Q: The target is a putative methyltransferase from Gammaproteobacteria.

Target sequence: MKVNWCWETLVIDGDENTVLVPGDRYAQMRNVYFIPSALALKNWLKKCGFVDIRIADVSVTTTEEQRRTEWMVTESLADFLDPHDPSKTVEGYPAPKRAVLIARKP

Starting minibinder sequence: NPPRPKFRQVLIARTSDGTTIILDLTLYDDGRLVVEGSNMDEEDIEVIANLLAQMFPKALIEIRDLDTGETSYFDAYEINN

In silico complex, binder last:
């Protein structure tokens, strides 16, 4: 039985009630139905019976990290961000970050 | 003919034994959440299904084990209730 889990996914900044549902595209991606905050993901893990849940890291996604985890083709995150406000995507949504949550399944 | 995908995303789980599970999630407009992954045992699949039922509370969840070719089926409503 696996006890210690490390969950990694894209998140946005927000409180425990924050889940973004994009209208058409998010960072030019068509297949993003929603993106949660790290705190929302923490609440989902808690409801699943995980304990000792920690948000171990929240970082801006790098080009090399993107190639490893999601996309082989995306060369520059800057192409998906607002050039006048890099905290936003070109569509005006909060920019993505990569969260690492550590949790224990008793 | 086939249902259209509405959502595709990757969820990565790493476990204390050093195993990495990469979950490729596709939500279709007929309500199916199709999940493909490797390096999962039966207990892992149950843990993953429980988390996905929280994230997609109305989904019919299909977890396809790429190592064995087997598919496990879950109803998110039944998991949560």
């Amino acid at each position: 039985m696996k006890v210690n889990w490390c969950w990694e996914t894209l998140v946005i900044d927000g409180d425990e009630n924050t889940v973004l549902v994009p209208g058409d595209r998010y960072a030019q991606m068509r297949n993003v139905y929603f993106i949660p905050s790290a705190l929302a993901l923490k609440n989902w893990l808690k409801k699943c019976g995980f304990v000792d849940i920690r948000i171990a890291d929240v970082s801006v996604t790098t080009t090399e990290e993107q190639r490893r985890t999601e996309w082989m083709v995306t060369e520059s995150l800057a192409d998906f961000l607002d050039p006048h406000d890099p905290s936003k995507t070109v569509e005006g949504y909060p920019a993505p970050k990569r969260a690492v949550l550590i949790a224990r399944k008793p | 003919n086939p249902p259209r995908p509405k959502f595709r995303q990757v969820l990565i789980a790493r476990t204390s034994d050093g195993t990495t599970i990469i979950l490729d999630l596709t939500l279709y407009d007929d309500g199916r959440l199709v999940v493909e992954g490797s390096n999962m045992d039966e207990e892992d699949i149950e843990v993953i299904a429980n988390l996905l039922a929280q994230m997609f509370p109305k989904a019919l969840i299909e977890i396809r084990d790429l190592d064995t070719g087997e598919t496990s089926y879950f109803d998110a409503y039944e998991i949560n209730n």

A: Every structure and binding outcome discussed here is a computed prediction, not a measurement.

Q: What does Asn50Phe do in the binder's first helix?

A: Asn50 only grazes target Cys48. The mutation is predicted to be neutral, so the starting design remains the parent. Phenylalanine makes the same glancing contact, suggesting that the ring finds little to pack against.

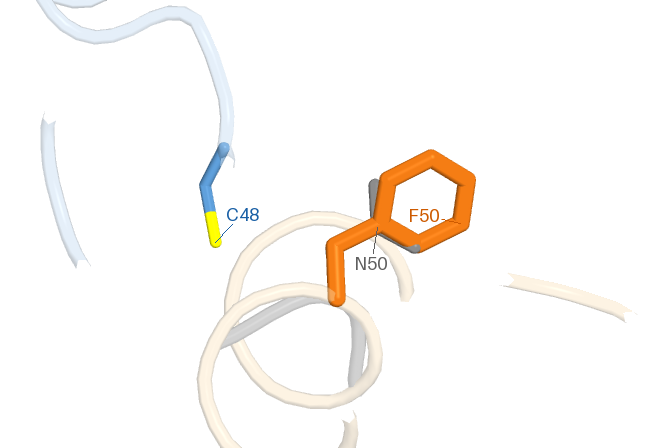
Binder Asn50Phe beside target Cys48, with the old side chain gray, the new one orange and the target blue. Dashes in these pictures mark polar contacts in a single prediction; a bond that most other predictions lack is treated as absent in the text.

Q: What about Lys6Arg, in the binder's N-terminal loop?

A: Lys6 brushes target Arg30 and Asn31. The design performs about like the parent in silico and is not kept. Arginine skims target Asn31, Val32 and Tyr33, while binder Arg8 stops packing against Asn31. These peripheral contacts seem to matter little.

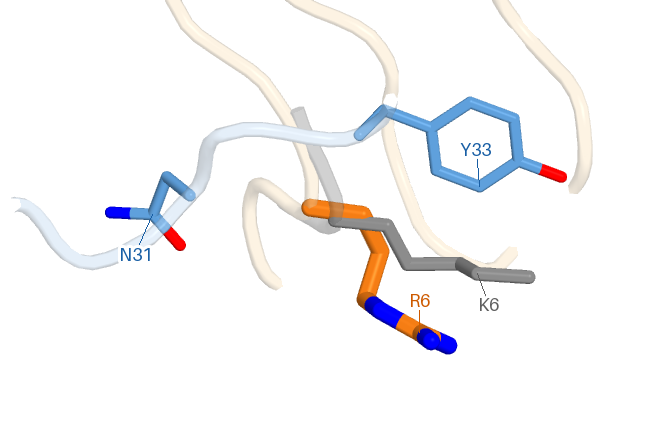
Binder Lys6Arg with target Asn31 and Tyr33.

Q: How does Val47Lys fare?

A: Val47, in the first helix, rests against target Trp5 and Phe50. Lysine is predicted to diminish binding severely and is dropped. The binder cannot be placed reliably, so its new contacts are unknown, but burying a charge in this aromatic patch is probably costly.

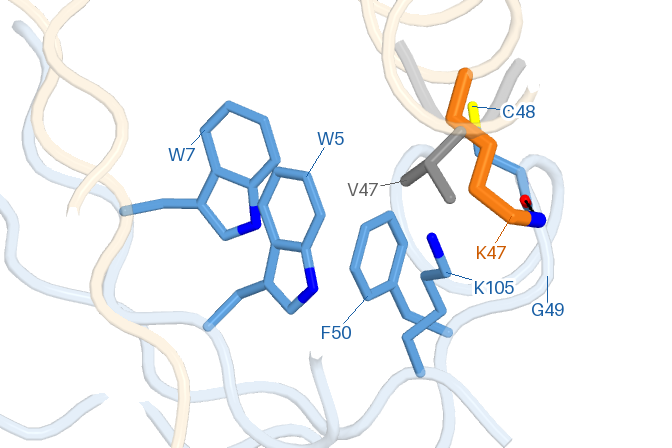
Binder Val47Lys among target residues including Trp5, Trp7 and Phe50.

Q: And Phe7Ala, in the N-terminal loop?

A: Phe7 lies against target Val32 and Tyr33. This design outperforms the parent in silico and takes its place. Ala7 meets target Met29, and binder Arg8 loses its hydrogen bond and packing with target Asn31. In exchange, binder Gln9 hydrogen-bonds to the backbone of target Phe34, and the backbone of binder Leu27 to target Tyr33. Removing the ring may let the loop settle more comfortably.

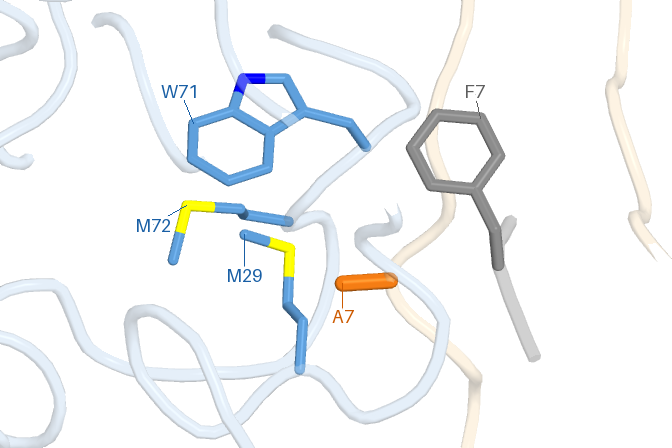
Binder Phe7Ala with target Met29, Trp71 and Met72, the old binder overlaid on the new pose.

Q: What happens with Gln9Ile in the same loop?

A: Gln9 hydrogen-bonds to the target backbone at Tyr33 and Phe34. The mutation is predicted to be deleterious, so glutamine stays. Isoleucine hardly reaches target Thr9 and Phe34, and the bond from binder Leu27 to target Tyr33 disappears. The likely problem is that a hydrocarbon side chain cannot replace the amide's hydrogen bonds.

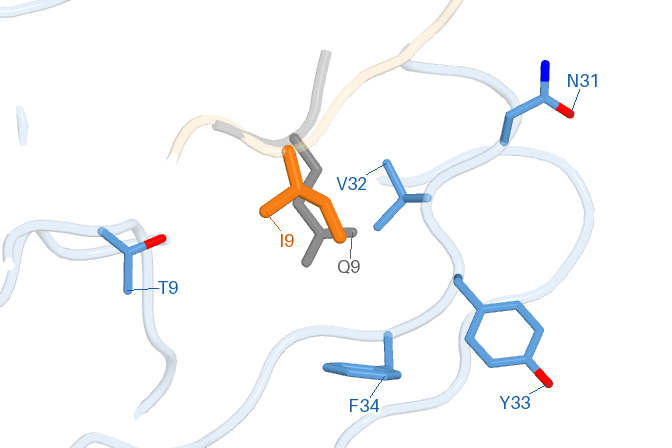
Binder Gln9Ile with target residues including Thr9, Tyr33 and Phe34.

Q: What does Thr15Lys do in the binder's first strand?

A: Thr15 contacts target Lys2 and Trp5. The design underperforms in silico and is set aside. The new lysine lies against target Val3 and Trp5, while binder Asp41 and Asp44 lose their salt bridges to target Lys2. The added positive charge may push Lys2 away.

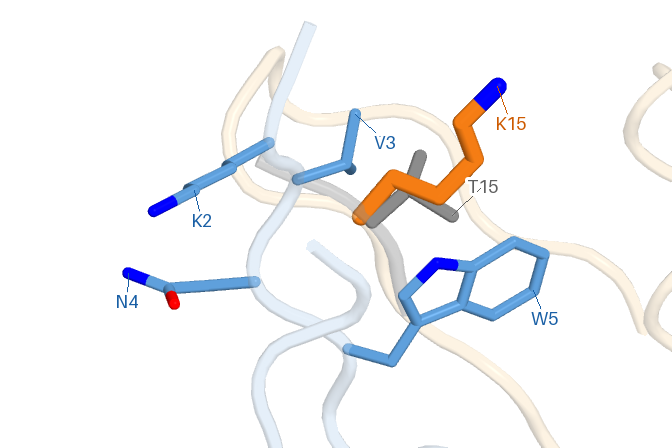
Binder Thr15Lys beside target Lys2, Val3, Asn4 and Trp5.

Q: Back in the helix, how about Asn50Tyr?

A: Asn50 still sits at the edge of target Cys48. Tyrosine is predicted to diminish binding and is not adopted. It too only grazes Cys48, and binder Asp17 gains a salt bridge to target Lys2. These contacts do not explain why tyrosine fares poorly when phenylalanine is tolerated in the earlier parent.

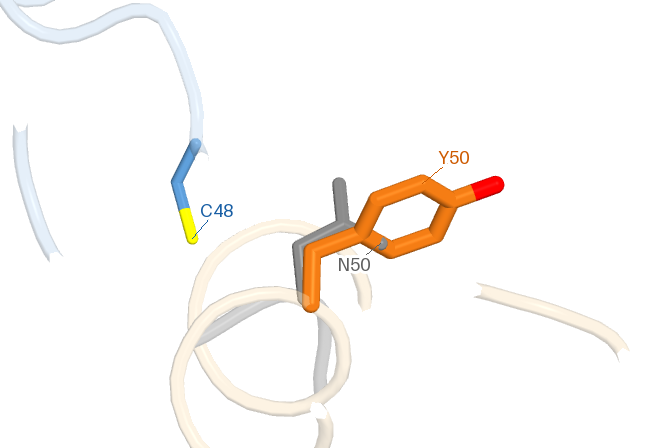
Binder Asn50Tyr next to target Cys48.

Q: What is the effect of Arg14Asn?

A: Arg14, in the first strand, forms a backbone hydrogen bond with the backbone of target Cys6. The change is predicted to be deleterious, and the parent stands. That bond survives, and binder Asp17 again pairs with target Lys2. Arg14 has a salt bridge to target Glu8 in the starting design, so losing the charge may matter, although this parent does not show that bridge.

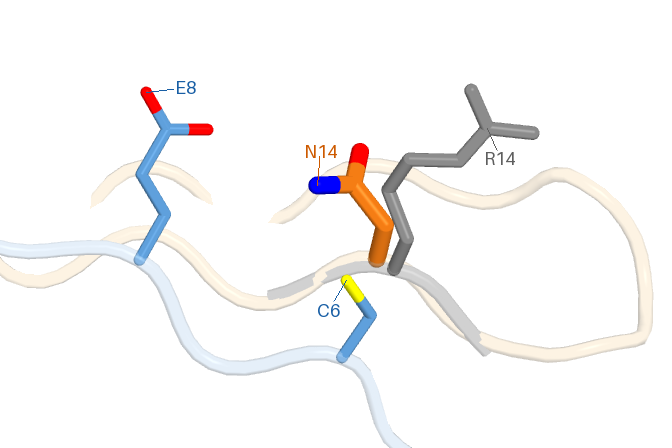
Binder Arg14Asn with target Cys6 and Glu8.

Q: And Arg14Ala, replacing the same partner of target Cys6?

A: It also underperforms in silico, so arginine is retained. The backbone bond persists. Binder Ala7 gains contact with target Asn31 and binder Ile21 with target Trp5, while binder Gln54 leaves target Cys48. Both replacements remove a long, positive side chain near target Glu8, a plausible shared cause.

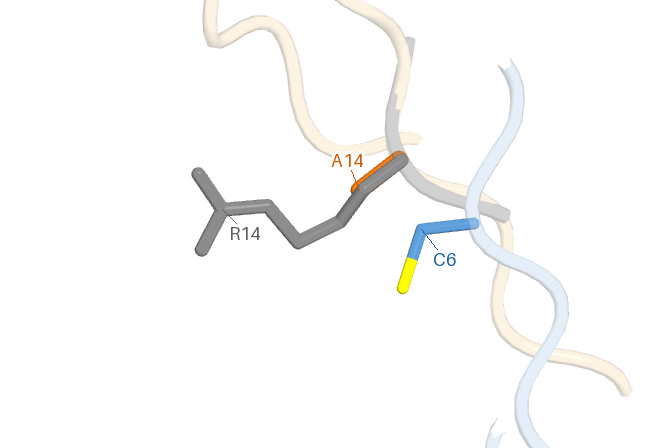
Binder Arg14Ala opposite target Cys6.

Q: How does Met55Phe compare with the parent?

A: Met55, in the first helix, nestles against target Phe34 and Trp44. The design underperforms by a wide margin in silico and is discarded. No dependable bound arrangement emerges. Perhaps a rigid ring cannot fit where flexible methionine does.

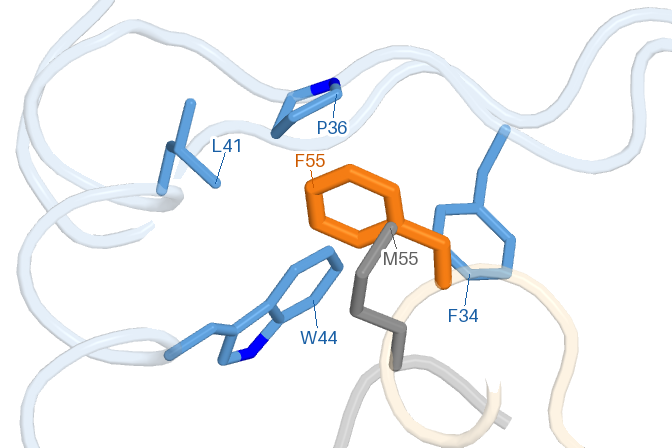
Binder Met55Phe with target Phe34, Pro36, Leu41 and Trp44.

Q: What about Asp44Ala, in the same helix?

A: Asp44 touches target Lys2 and Trp5 and forms a salt bridge with that lysine. The mutation is predicted to boost binding and joins Phe7Ala in the parent. Ala44 still contacts Lys2, binder Glu43 now packs against that lysine and hydrogen-bonds to its backbone, and binder Val47 reaches target Trp7. A small, helix-favoring residue may let the helix sit more snugly, outweighing the lost salt bridge.

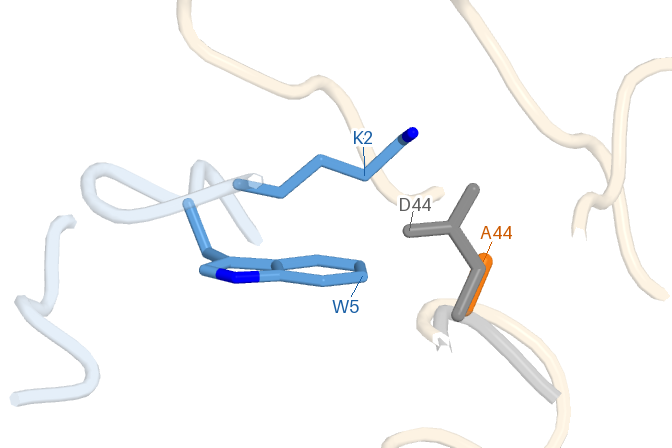
Binder Asp44Ala beside target Lys2 and Trp5.

Q: What does Thr15Lys do in this parent?

A: Thr15 again lies against target Lys2 and Trp5. Here the mutation is predicted to be strongly deleterious, and threonine stays. Lys15 keeps only Trp5, and the binder shifts, bringing its Ala7 to target Tyr33 and its Val10 to target Thr69. Binder Asp41 loses its salt bridge to target Lys2, binder Glu43 its packing on target Met1, and binder Leu27 its bond to target Tyr33. Repulsion from Lys2 may be harder to absorb without the binder's acidic Asp44.

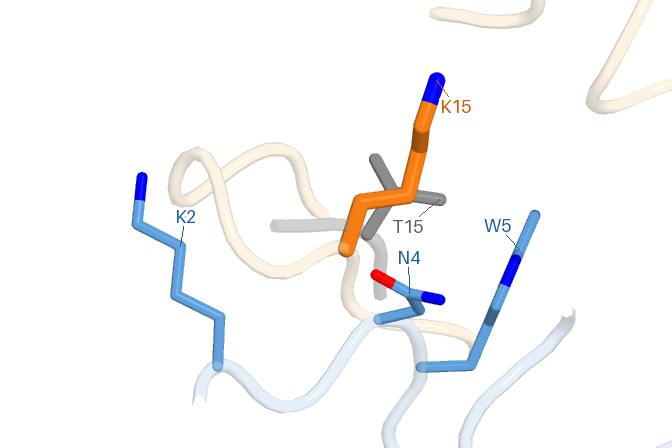
Binder Thr15Lys with target Lys2, Asn4 and Trp5.

Q: How does Leu11His fare, in the first strand?

A: Leu11 leans on target Trp7. Histidine is predicted to diminish binding sharply and is rejected. The binder moves, leaving His11 in only faint contact with target Trp7 and Glu8. A polar ring probably covers tryptophan less well than leucine does.

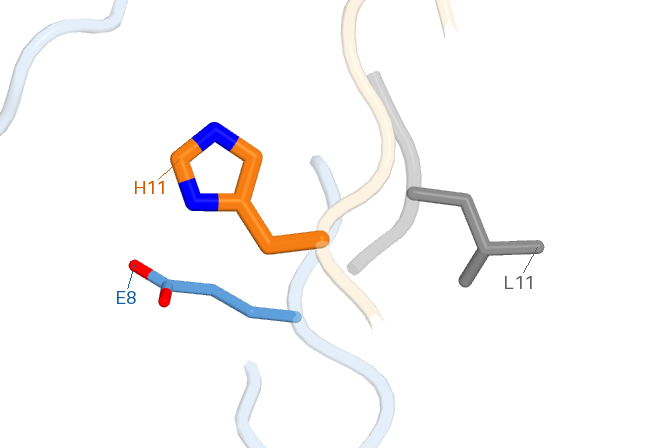
Binder Leu11His near target Glu8, the old binder overlaid on the new pose.

Q: And Leu11Met, at that same contact with target Trp7?

A: This design underperforms in silico, though less severely, and leucine remains. Methionine keeps the Trp7 contact, while target Tyr33 gains packing from binder Ala7 and loses its bond to binder Leu27. Being hydrophobic seems only part of the requirement, and leucine's branched shape may supply the rest.

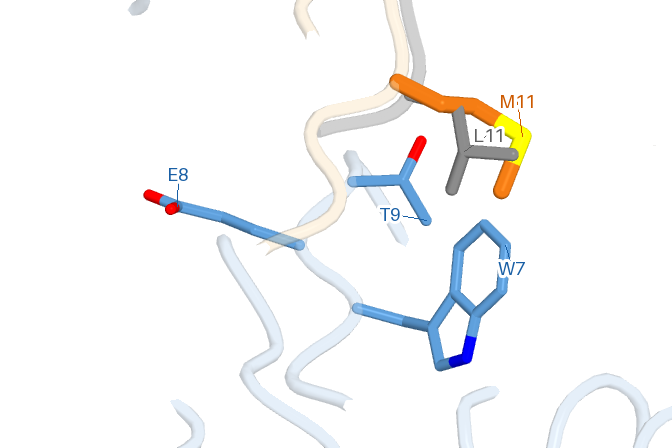
Binder Leu11Met with target Trp7, Glu8 and Thr9.

Q: What happens with Phe56Arg?

A: Phe56, in the loop after the first helix, rests on target Phe34. The mutation is predicted to be beneficial and is carried forward. Arginine keeps that contact, binder Ser16 gains a hydrogen bond to the backbone of target Asn4, and binder Leu27 loses its bond to target Tyr33. Arginine may cover the ring while leaving its charge in water, though the contacts give no clear cause.

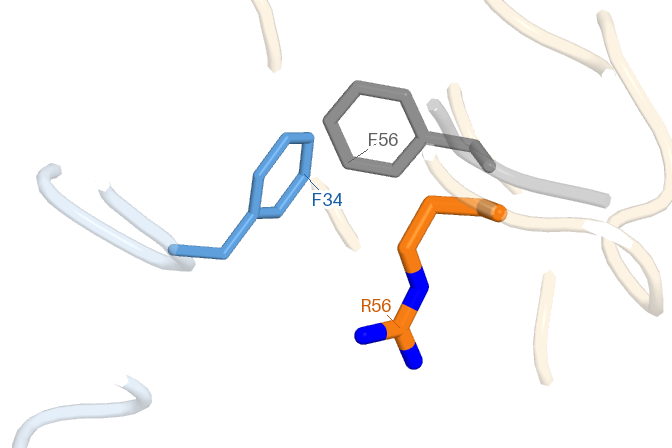
Binder Phe56Arg beside target Phe34.

Q: What about Ala13Phe, in the first strand?

A: Ala13 sits against target Trp5 and Trp7. Phenylalanine is predicted to be highly deleterious, so alanine stays. The modelled complex is too uncertain to show new contacts. Most likely the tryptophans leave no room for another ring.

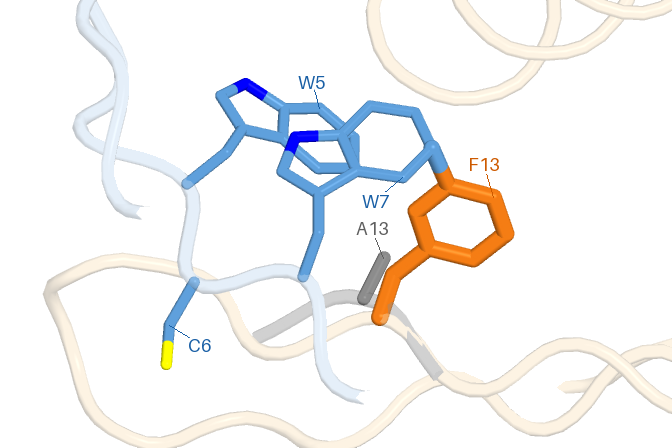
Binder Ala13Phe with target Trp5, Cys6 and Trp7.

Q: How does Arg4Lys do in the N-terminal loop?

A: Arg4 has no consistent contact with the target. The swap is predicted to be neutral and is not taken up. Lysine finds no lasting partner either, as might be expected for a similar residue outside the interface.

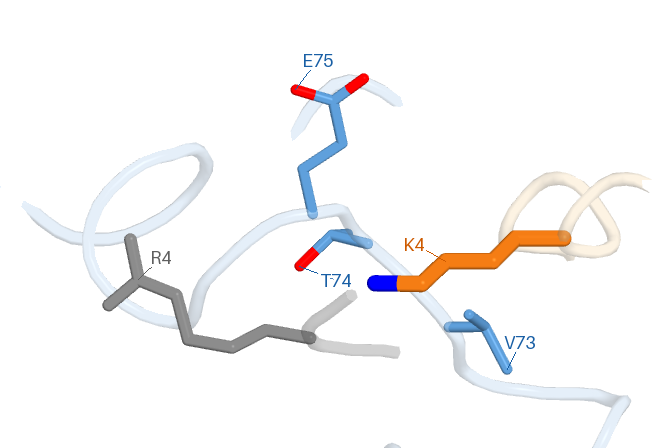
Binder Arg4Lys with target Val73, Thr74 and Glu75, the old binder overlaid on the new pose.

Q: And Lys6His, nearby?

A: In this parent, Lys6 makes no stable target contact. The design is roughly level in silico, leaving the parent unchanged. Histidine is equally unengaged, which probably explains the tolerance, although binder Ser16 loses its added bond to target Asn4.

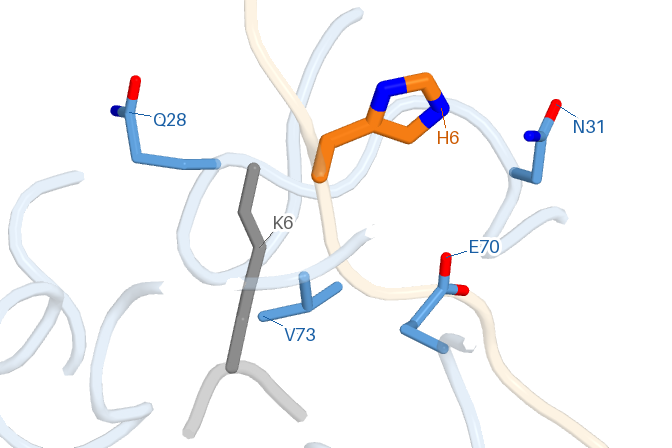
Binder Lys6His with target Gln28, Asn31, Glu70 and Val73, the old binder overlaid on the new pose.

Q: What does Arg4Glu do?

A: It reverses the charge of Arg4, which lacks a regular target partner. This is predicted to be neutral, and arginine stays. Glu4 forms salt bridges with target Arg25 and Arg30, and binder Gln9 meets target Leu10, but binder Ser16 loses its packing and added bond with target Asn4. Gains and losses may cancel, or salt bridges from a flexible tail may be worth little.

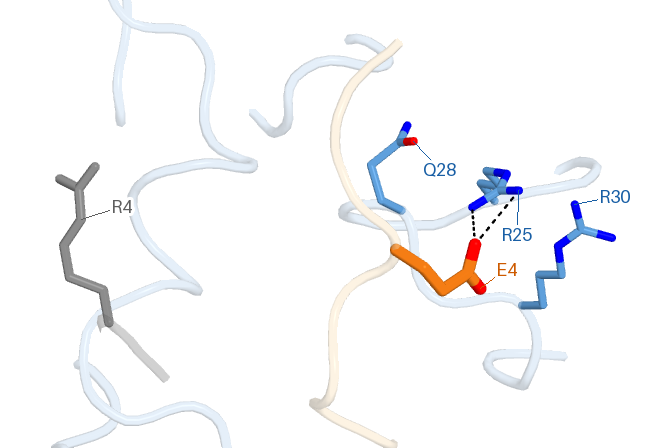
Binder Arg4Glu with target Arg25, Gln28 and Arg30, the old binder overlaid on the new pose.

Q: Which design ranks highest overall?

A: Phe7Ala + Asp44Ala + Phe56Arg, which far outperforms the starting design in silico and has a confidently predicted interface.

Its sequence: NPPRPKARQVLIARTSDGTTIILDLTLYDDGRLVVEGSNMDEEAIEVIANLLAQMRPKALIEIRDLDTGETSYFDAYEINN

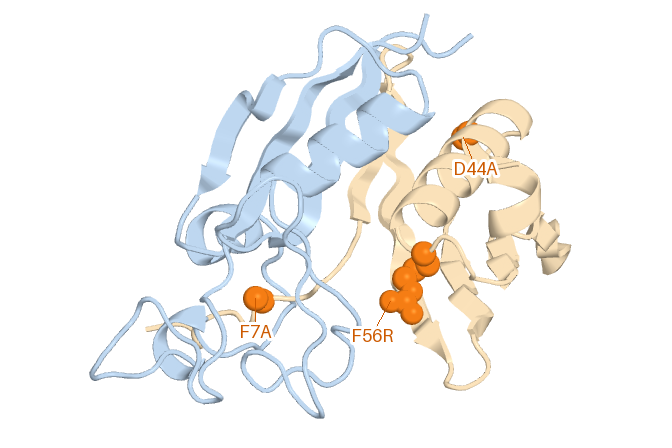
The whole final complex, with the target pale blue, the binder pale orange and the side chains of Phe7Ala + Asp44Ala + Phe56Arg as orange spheres.

Q: What does this target want from a binder?

A: The predictions favor a binder strand that pairs with the target's, joining the backbones of binder Ile12, Arg14 and Ser16 to target Glu8, Cys6 and Asn4. Along it, they prefer branched, hydrophobic Leu11 on target Trp7, tiny Ala13 against target Trp5 and Trp7, positive Arg14 near target Glu8, and uncharged Thr15 beside target Lys2.

On the binder's helix, they favor nonpolar Val47 against target Trp5, Trp7 and Phe50, and flexible Met55 against target Phe34 and Trp44. Binder Leu51 fills the space between, though no mutation tests it. Target Lys2 is surrounded by the binder's acidic Asp17, Asp41 and Glu43, with small Ala44 alongside. In the binder's loops, the preferences are small Ala7, hydrogen-bonding Gln9 and Arg56 on target Phe34.

The predictions argue against phenylalanine at binder positions 13 and 55, lysine at 15 and 47, histidine or methionine at 11, and tyrosine at 50. Binder positions 4 and 6 tolerate the mutations tried but offer no predicted gain, even when new salt bridges form.